# Design review: a three-helix-style minibinder against PqqD

The target is coenzyme PQQ synthesis protein D (PqqD) from an unclassified Paenibacillus, a small protein from the pathway that makes the redox cofactor PQQ. The structures and outcomes described here were all computed; no binding has been measured, so every effect is a model's prediction.

Target sequence: MEKRYHRHADTEIWETEGDFLIVHTLHQSITKLNEVGGYIWSLLDAPKTLEELVMELTKEYEITMDQGLNDVNVFLHDLSQYGLITTCTESLEVANN

Starting design, 87 residues: NSEEEARRRRLGILPQSLEELKRDLRRVYQQLVDELRRRGVDPAEESSPAELSALLDRADDAAEAKRRMISFMRKVEAQARRELAAQ

The two are predicted to dock like this:
């Protein structure tokens, strides 16, 4: 099973001096992300796996795959704890059609 | 802990002082209002950037500042929905 992450529908993003504010209108929360966090957030407008996010990150920044996997995994956990993303696990069970 | 802080500086959620938060909220609200004005929606005085800024000056903690910001955003966005739908 493959875990995918997606930004919560009730969030809005605003840029301020190279950083980003994520506003969750229903939870009345405002969270600030650094530039790299905002880049990952932009990728989460569609469901993505951890590996997909890290592969894109290594294309844009000087970061190793191992460092990226660790950093992004912790970042996604933080976002999940703040209620900013949803996760789903997709089954590769195509034989049921 | 310093290792976790270093990692978050590379990628993560940024901490903010109350004054940094207020500055960011003022800037974002002004951006929102400017966008609405470009589309022909002029917020009432009680929902103006100056009014929000005055309330933020008096806010004593981050939770109050965030509540004020979101309340203002909801009001002007609701106004915009009504006015833009009516043309």
């Amino acid at each position: 099973m493959e875990k995918r992450y997606h930004r919560h529908a009730d969030t809005e993003i605003w840029e301020t001096e190279g950083d980003f504010l994520i506003v969750h209108t229903l939870h009345q929360s405002i969270t600030k992300l650094n530039e790299v966090g905002g880049y990952i957030w932009s990728l989460l407008d569609a469901p993505k796996t951890l590996e997909e996010l890290v592969m894109e990150l290594t294309k844009e920044y000087e970061i190793t795959m191992d460092q990226g996997l660790n950093d992004v995994n912790v970042f996604l956990h933080d976002l999940s704890q703040y209620g900013l993303i949803t996760t789903c696990t997709e089954s590769l069970e195509v034989a049921n059609n | 802990n310093s290792e976790e802080e270093a990692r978050r500086r590379r990628l993560g959620i940024l901490p903010q002082s109350l004054e940094e938060l207020k500055r960011d909220l003022r800037r974002v609200y002004q951006q929102l209002v400017d966008e609405l004005r470009r589309r022909g929606v002029d917020p009432a005085e009680e929902s103006s950037p100056a009014e929000l800024s005055a309330l933020l000056d008096r806010a004593d903690d981050a939770a109050e500042a965030k509540r004020r910001m979101i309340s203002f955003m909801r009001k002007v966005e609701a106004q915009a929905r009504r006015e833009l739908a009516a043309q």

The starting design lay across a strand face and a neighboring helical face of the target. Its loop from Arg9 to Gln16 ran along target residues Lys32 to Asn34, with binder Leu11 and Ile13 reaching greasy side chains such as Val36, Phe75 and Tyr82. Binder helices 2 and 4 covered the target's Trp14, Val23 and Ile30. Charge pairs framed the site: binder Arg8 with target Asp78, Arg10 with Asp71, Asp24 with Lys32, and Arg27 with Glu17.

Each candidate below was built on the best design so far, and replaced it only if predicted to be better.

## 1. Arg10Leu/Leu14Ala

This candidate carried two loop mutations, Arg10Leu and Leu14Ala, and its predicted binding was weaker than that of the starting design. Arg10 had paired with target Asp71; Leu10 packed on Val36 and Ile63 instead. Leu14 had packed on Asp19, Lys32, Leu33 and Asn34, but Ala14 kept only Lys32, along with the backbone hydrogen bond there. The smaller side chain probably left part of that surface uncovered, though the pair was not separated.

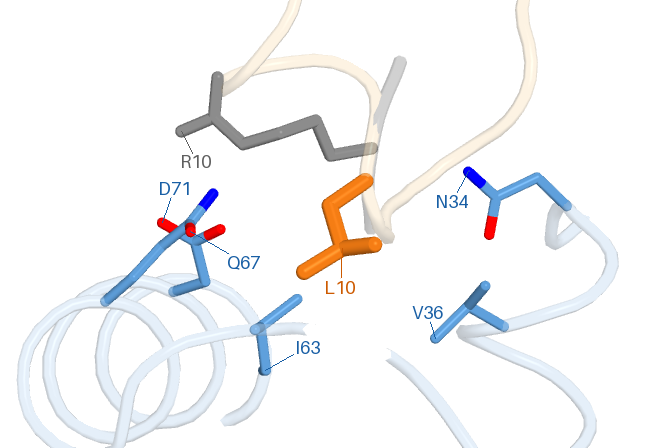
Arg10Leu beside target residues Asn34, Val36, Ile63 and Asp71, with the old side chain in gray, the new one in orange and the target in blue. The close-ups each come from a single predicted structure, whose polar contacts are dashed; only those that persist from model to model count as bonds in the text.

## 2. Arg8Gln/Leu14Met

Arg8Gln, at the end of helix 1, was combined with Leu14Met in the loop. Predicted affinity was essentially unchanged, so the starting design stayed in place. Gln8 lost the salt bridge to target Asp78, while its backbone gained a hydrogen bond to Asn34. Met14 kept every contact of Leu14, as might be expected of another large, greasy side chain.

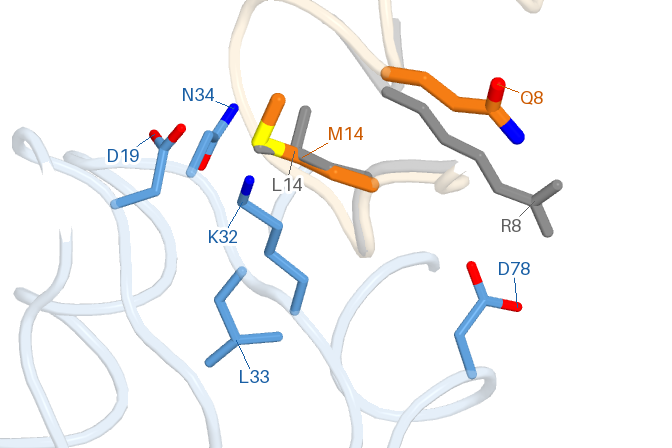
Leu14Met and Arg8Gln, with target residues Asp19, Lys32, Leu33, Asn34 and Asp78.

## 3. Leu11Thr/Arg27Trp

Leu11Thr changed the loop and Arg27Trp changed helix 2. The calculation disfavored this candidate. Thr11 still touched target Val36 and Phe75 and reached Ile40, but lost Asp71 and Val72. Trp27 gave up the salt bridge to Glu17 and packed on Thr16. A smaller, more polar residue at 11 and a lost charge pair at 27 could each have contributed.

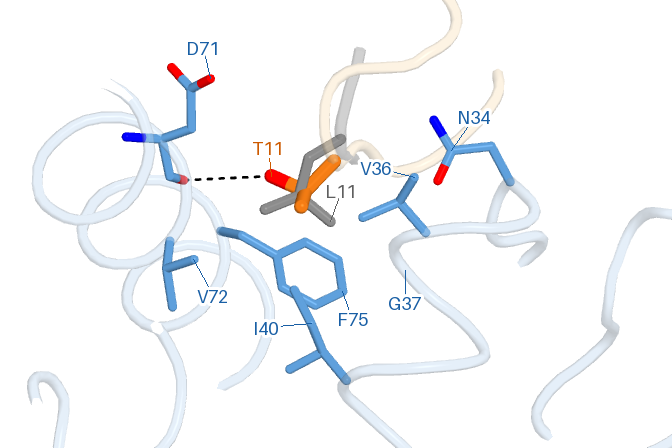
Leu11Thr near target residues Val36, Ile40, Asp71, Val72 and Phe75.

## 4. Ile13Glu/Leu25Trp

Here Ile13Glu in the loop came with Leu25Trp in helix 2, and the pair was predicted to be severely damaging. Ile13 had packed on target Thr31, Leu33, Asp78, Leu79 and Tyr82, while Leu25 had packed on Ile30. The model did not settle on a reliable arrangement, so the new contacts cannot be read. A plausible reason is that Glu13 put a negative charge among greasy residues and near Asp78.

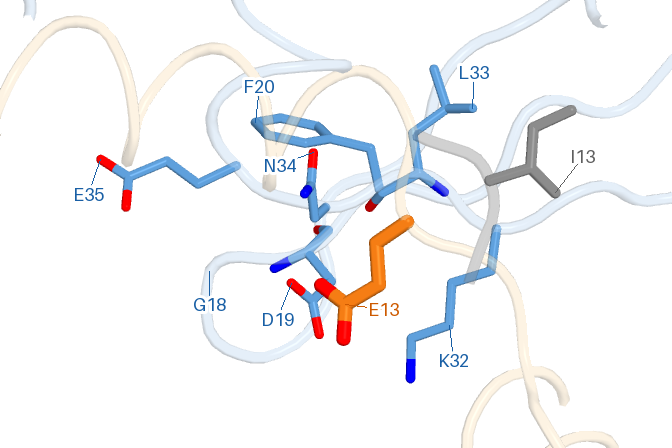
Ile13Glu laid onto the earlier design's pose, near target residues Lys32, Leu33 and Asn34.

## 5. Arg7Glu/Asp24Ile

Both mutations removed a charge: Arg7Glu reversed one in helix 1, and Asp24Ile erased one in helix 2. Predicted binding was far weaker, again without a trustworthy pose. Arg7 had packed on target Asp71 and Val74, and Asp24 had formed a salt bridge with Lys32. Glu7 would probably be repelled by Asp71, and Ile24 cannot pair with Lys32; which mattered more is unknown.

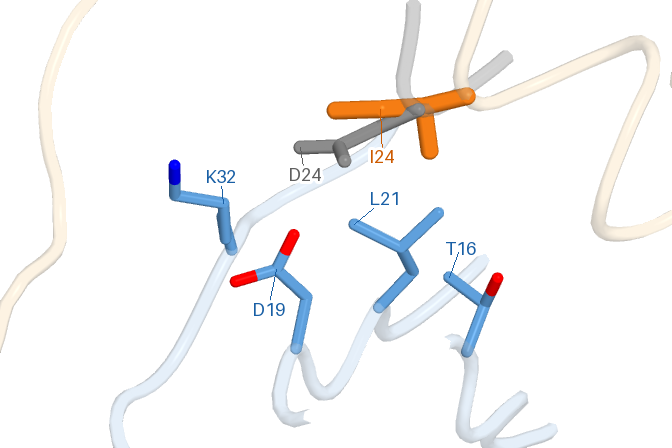
Asp24Ile, with target residues Thr16, Asp19, Leu21 and Lys32.

## 6. Val41Ile/Met73His

Val41Ile, in a loop away from the target, was joined by Met73His in helix 4. This candidate was predicted to strengthen binding and became the best design so far. Met73 had packed on target Trp14 and Val23; His73 packed on Trp14 and hydrogen-bonded to it, while binder Met69 shifted from Ile30 onto Trp14. An aromatic, polar side chain may suit Trp14 well. Position 41 had no steady target contact before or after, but its share was not tested alone.

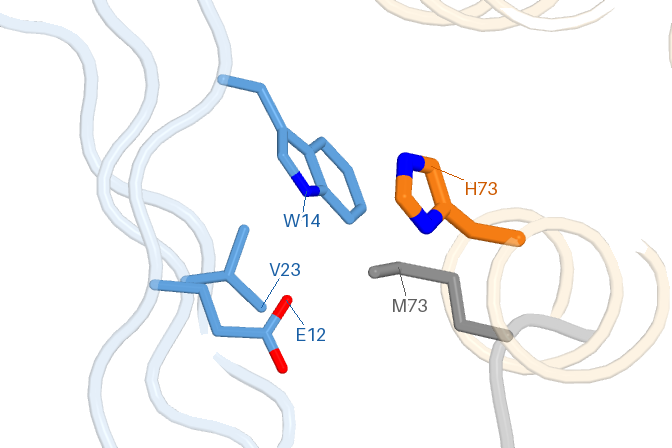
Met73His at target residues Glu12, Trp14 and Val23.

## 7. Lys66Asn/Arg74Tyr

Two helix 4 mutations, Lys66Asn and Arg74Tyr, were predicted to be tolerated, with no real change in affinity. The design from the previous candidate therefore remained the best. Lys66 had packed on target Ile30 and hydrogen-bonded to its backbone; Asn66 kept only the packing. Arg74 had made slight contact with Thr25, and Tyr74 made none that lasted. These edge contacts seem to carry little of the predicted binding.

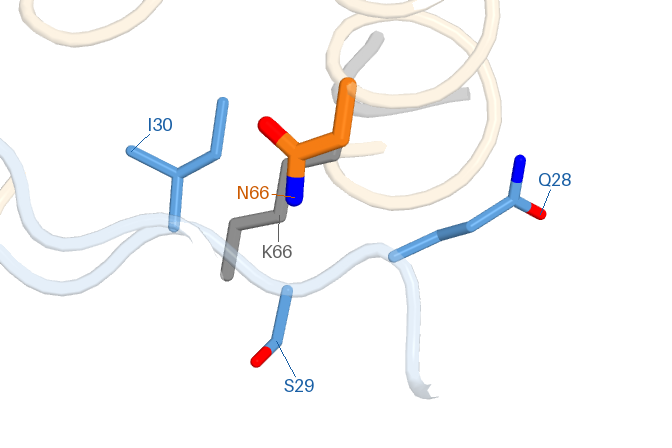
Lys66Asn beside target residues Gln28, Ser29 and Ile30.

## 8. Ile70Ser/Arg74Gln

Ile70Ser and Arg74Gln, again both in helix 4, made predicted affinity fall sharply. Ile70 had packed on target Val23, Gln28 and Ile30, whereas Arg74 had little contact to lose. With no dependable pose, the new contacts are unknown. The likelier cause is the small, polar Ser70 in place of a greasy side chain, although the two mutations were tested together.

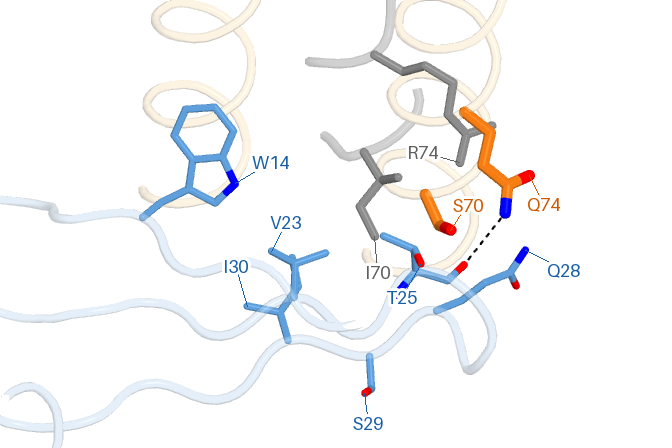
Ile70Ser and Arg74Gln, with target residues Trp14, Val23, Thr25, Gln28, Ser29 and Ile30.

## 9. Leu11His/His73Leu

Leu11His altered the loop, and His73Leu took out the histidine introduced earlier. The calculation strongly disfavored the result. His11 kept target Asp71 but lost Val36, Val72 and Phe75. Leu73 packed on Val23 and gave up both the hydrogen bond and the packing at Trp14. Both sites lost contacts, so the drop cannot be assigned to either.

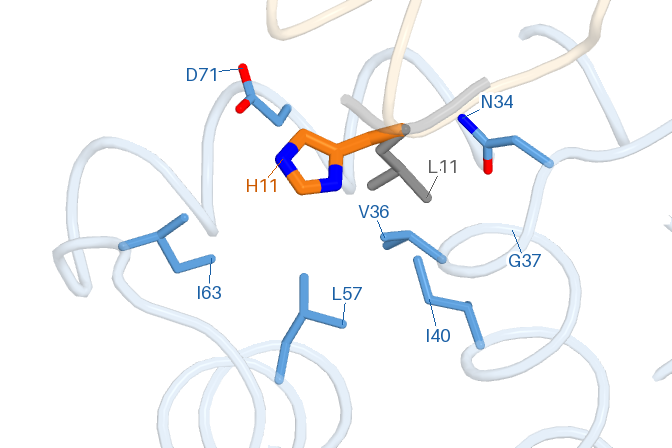
Leu11His among target residues Val36, Ile40, Leu57, Ile63 and Asp71.

## 10. Arg10Gln/Arg27His

This candidate replaced two arginines, with Arg10Gln in the loop and Arg27His in helix 2. It was predicted to weaken binding. Gln10 kept its backbone hydrogen bond to target Asn34 but not the salt bridge to Asp71. His27 only grazed Thr16 and Glu17, where Arg27 had packed and paired with Glu17. Losing two charge pairs at once is a reasonable explanation.

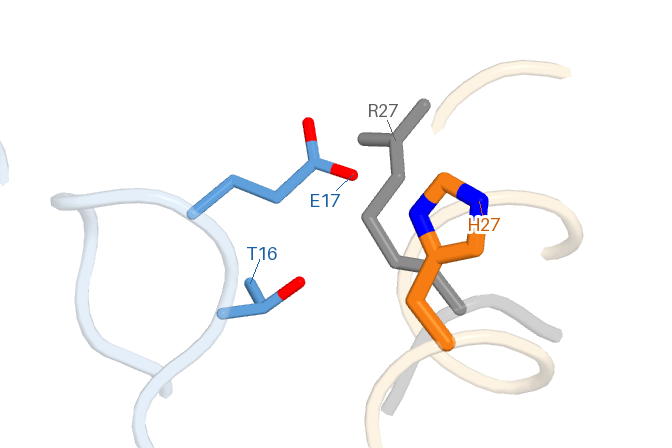
Arg27His facing target residues Thr16 and Glu17.

## 11. Leu11Gln/Ile70Thr

Leu11Gln in the loop and Ile70Thr in helix 4 each put a polar residue where a greasy one had been. Together they were predicted to be highly damaging, and no reliable pose emerged. Leu11 had packed on target Val36, Asp71, Val72 and Phe75, and Ile70 on Val23, Gln28 and Ile30. Weaker greasy packing at both sites is the probable reason, in unknown proportions.

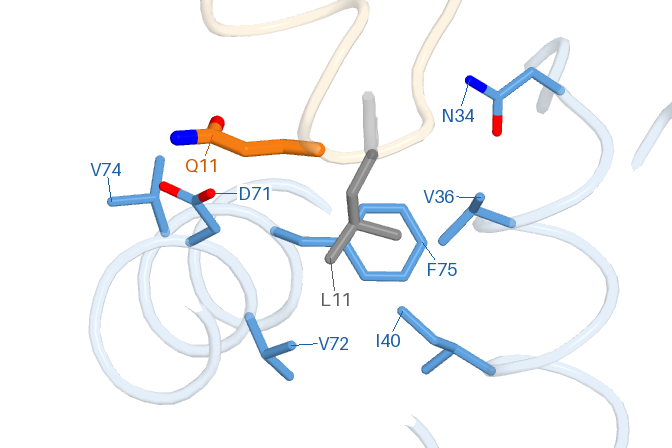
Leu11Gln near target residues Val36, Ile40, Asp71, Val72 and Phe75.

## 12. Arg9Tyr/Gln31Phe

Arg9Tyr brought an aromatic residue into the loop, and Gln31Phe did the same in helix 2. Predicted binding was much weaker, despite new contacts. Tyr9 packed on target Val36, Leu57, Tyr61, Ile63 and Asp71 and hydrogen-bonded to Asp71. In exchange, the backbone bond from residue 9 to Asn34 and the Arg10 salt bridge to Asp71 disappeared. Phe31 lost Gln31's hydrogen bond to the backbone of Glu15. The contacts do not show which loss, if any, was decisive.

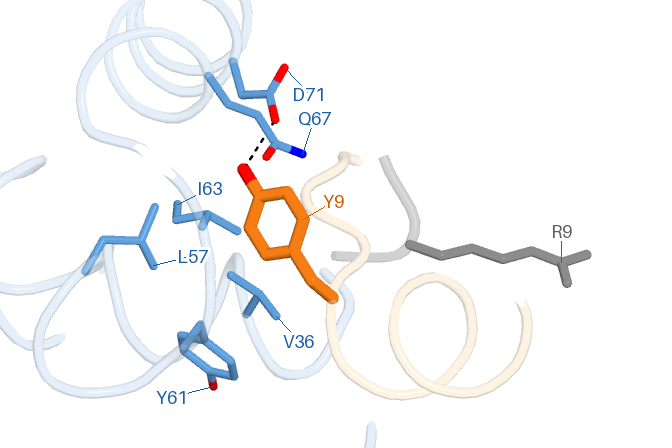
Arg9Tyr, with the old binder laid onto the new pose, near target residues Val36, Leu57, Tyr61, Ile63 and Asp71.

## 13. Arg10Phe/Ser71Glu

Arg10Phe in the loop was paired with Ser71Glu in helix 4. The combination was predicted to be advantageous and became the best design so far. Arg10's salt bridge to target Asp71 was gone, but Phe10 packed on Val36, Leu57, Tyr61 and Ile63 while its backbone still bonded to Asn34. A large aromatic side chain probably suits this greasy pocket. Residue 71 had no steady target contact in either form, so any contribution from Glu71 is unexplained.

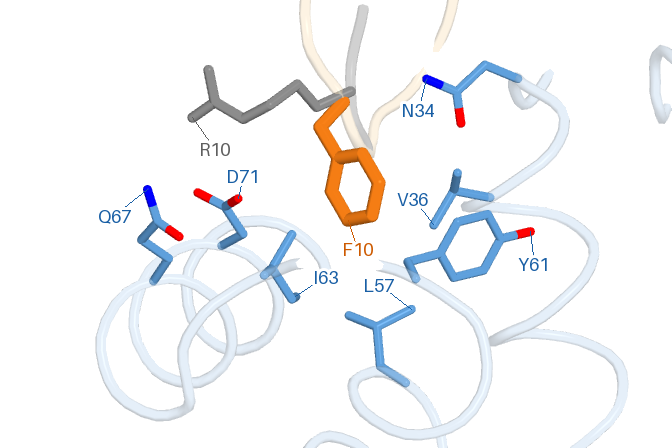
Arg10Phe in the pocket formed by target residues Val36, Leu57, Tyr61 and Ile63.

## 14. Arg37Ile/Lys66Gln

Arg37Ile, on a part of helix 2 without steady target contact, accompanied Lys66Gln in helix 4. Predicted affinity held level, and the Phe10 design was kept. Gln66 retained Lys66's packing on target Ile30 and its hydrogen bond to the backbone there, and added packing on Ser29. That near-equivalence fits the flat outcome.

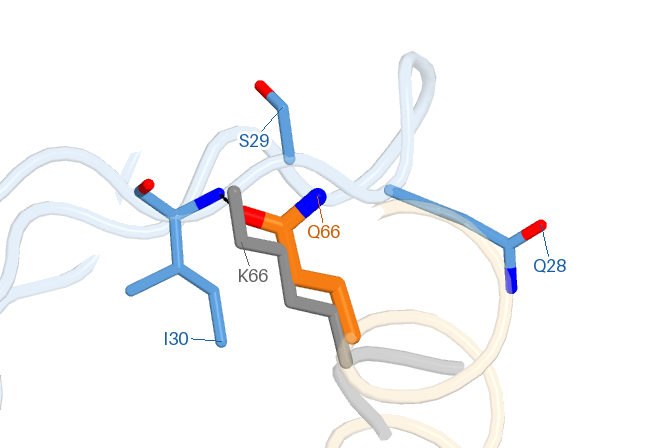
Lys66Gln at target residues Gln28, Ser29 and Ile30.

## 15. Arg27Gln/Lys66Gln

Lys66Gln appeared again, this time with Arg27Gln in helix 2. The calculation found no meaningful difference from the best design so far. Gln27 still packed on target Glu17 and hydrogen-bonded to Thr16 and Glu17, while Gln66 made the same contacts as in the preceding candidate. Polar Gln seems able to stand in for the charged residue at both positions.

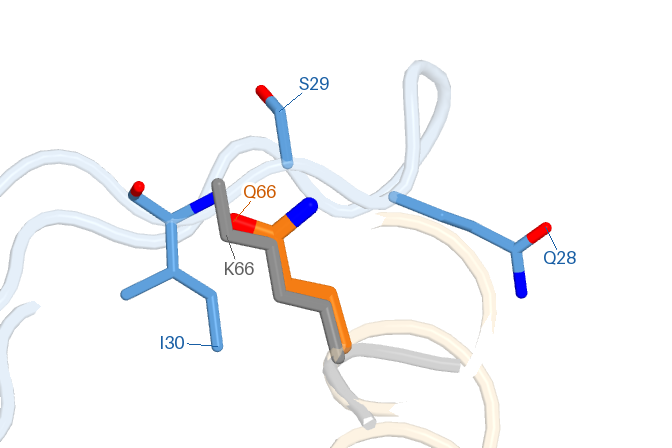
Lys66Gln, now alongside Arg27Gln, with target residues Gln28, Ser29 and Ile30.

## 16. Leu14Gln/Lys66Phe

Leu14Gln in the loop and Lys66Phe in helix 4 were predicted to weaken binding. Gln14 kept its backbone bond to target Lys32 but no longer packed on Leu33. Phe66 spread over Val23, Gln28, Ser29 and Ile30, yet neighboring Ile70 lost its packing on Val23, Gln28 and Ile30. The bulky Phe66 may simply have taken Ile70's place, leaving little net gain.

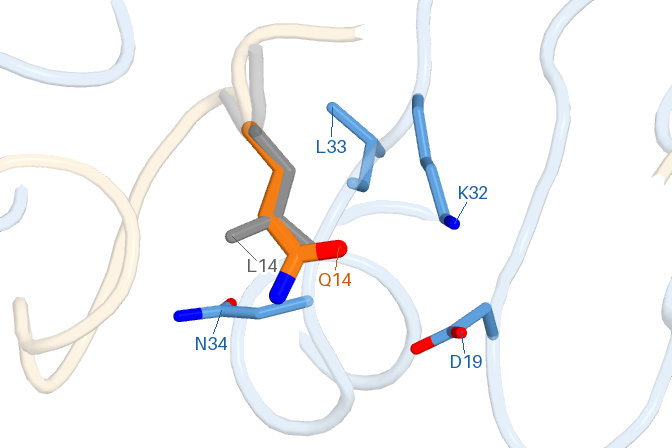
Leu14Gln along target residues Asp19, Lys32, Leu33 and Asn34.

## 17. Phe10Arg/Asp24Gly

Phe10Arg restored the original loop residue, and Asp24Gly removed the acidic side chain from helix 2. Predicted binding was far weaker, with no pose firm enough to interpret. Phe10 had filled the pocket at target Val36, Leu57, Tyr61 and Ile63, and Asp24 had paired with Lys32. Loss of greasy packing and of a charge pair may both have counted.

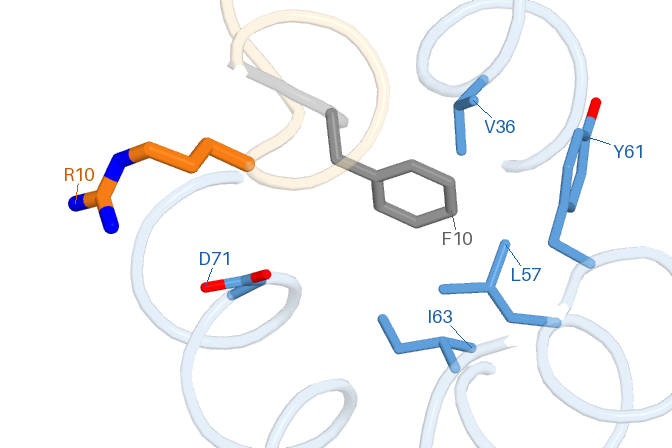
Phe10Arg at target residues Val36, Leu57, Tyr61, Ile63 and Asp71.

## 18. Leu11His/Arg27Tyr

Leu11His returned, now beside Phe10 and together with Arg27Tyr in helix 2. This time the candidate was predicted to be tolerated, with affinity about equal to the best design so far. His11 barely met target Phe75, although binder Ile13 picked up packing there. Tyr27 packed on Thr16 and Glu17. The lost contacts around residue 11 would suggest a penalty, so the flat result is not fully explained.

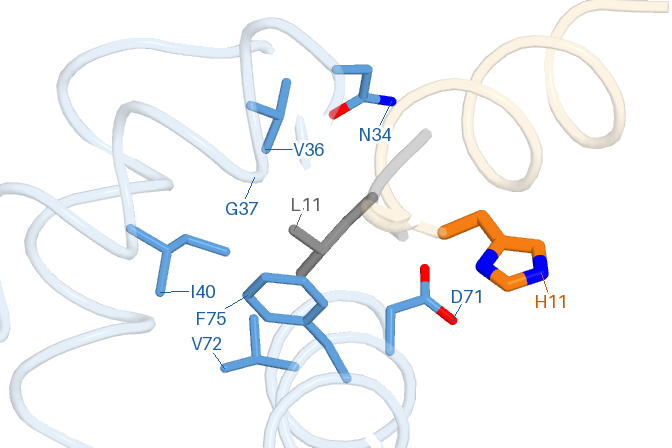
Leu11His near target residues Val36, Ile40, Asp71, Val72 and Phe75.

## 19. Phe10Ala/Leu14Ser

Phe10Ala and Leu14Ser trimmed two large loop side chains. The calculation strongly disfavored this candidate. Ala10 kept the backbone bond to target Asn34 but lost all packing on Val36, Leu57, Tyr61 and Ile63. Ser14 kept Lys32 but not Leu33 or Asn34, and binder Leu11 also lost Val72 and Phe75. Reduced greasy surface is the likely common cause.

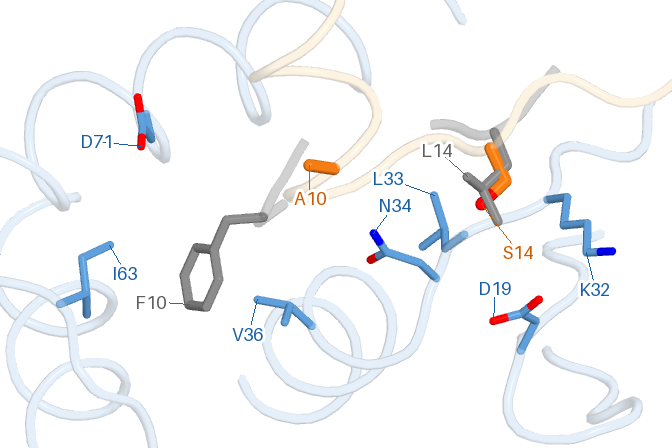
Phe10Ala and Leu14Ser, with target residues Lys32, Leu33, Asn34, Val36, Ile63 and Asp71.

## The final design

The best design overall was the Arg10Phe/Ser71Glu candidate, which also carried Val41Ile and Met73His. Its predicted binding was far stronger than that of the starting design.

Final design: NSEEEARRRFLGILPQSLEELKRDLRRVYQQLVDELRRRGIDPAEESSPAELSALLDRADDAAEAKRRMIEFHRKVEAQARRELAAQ

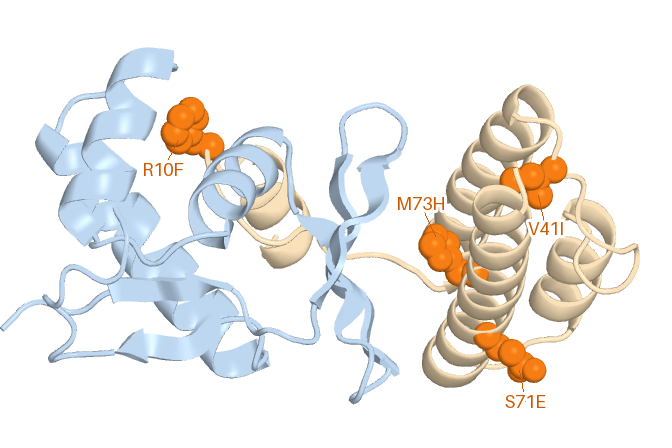
The whole final complex, with the target in pale blue, the binder in pale orange and the side chains that differ from the start as orange spheres.

## What this target wants from a binder

The predictions favor a loop that fills the target's greasy surface while its backbone holds Asn34 and Lys32. At binder position 10, a large aromatic is the best-supported choice, for the pocket of Val36, Leu57, Tyr61 and Ile63; Leu, Gln, Ala and a return to Arg all appeared in weaker candidates, each with a partner mutation. Position 14 favors a long, greasy side chain: Met was tolerated, while Ala, Gln and Ser came with losses. Ile13 is best kept greasy, and acidic residues avoided there.

Position 11 is less settled. Leu makes the broadest contacts, and Thr and Gln came with losses, but His was tolerated once Phe10 was present.

On helix 4, position 70 should stay greasy to cover Val23 and Ile30, since both polar replacements accompanied large losses. His73 is a promising partner for Trp14. Position 66 accepts Asn or Gln, but a bulky aromatic there may displace Ile70.

On helix 2, Asp24 is worth keeping opposite Lys32, as both candidates without it fell sharply. Position 27 is more forgiving: Gln and Tyr were tolerated, whereas Trp and His appeared in weaker pairs. Because the mutations were tested in pairs, single changes at positions 10, 11, 24 and 73 would be the most informative next step.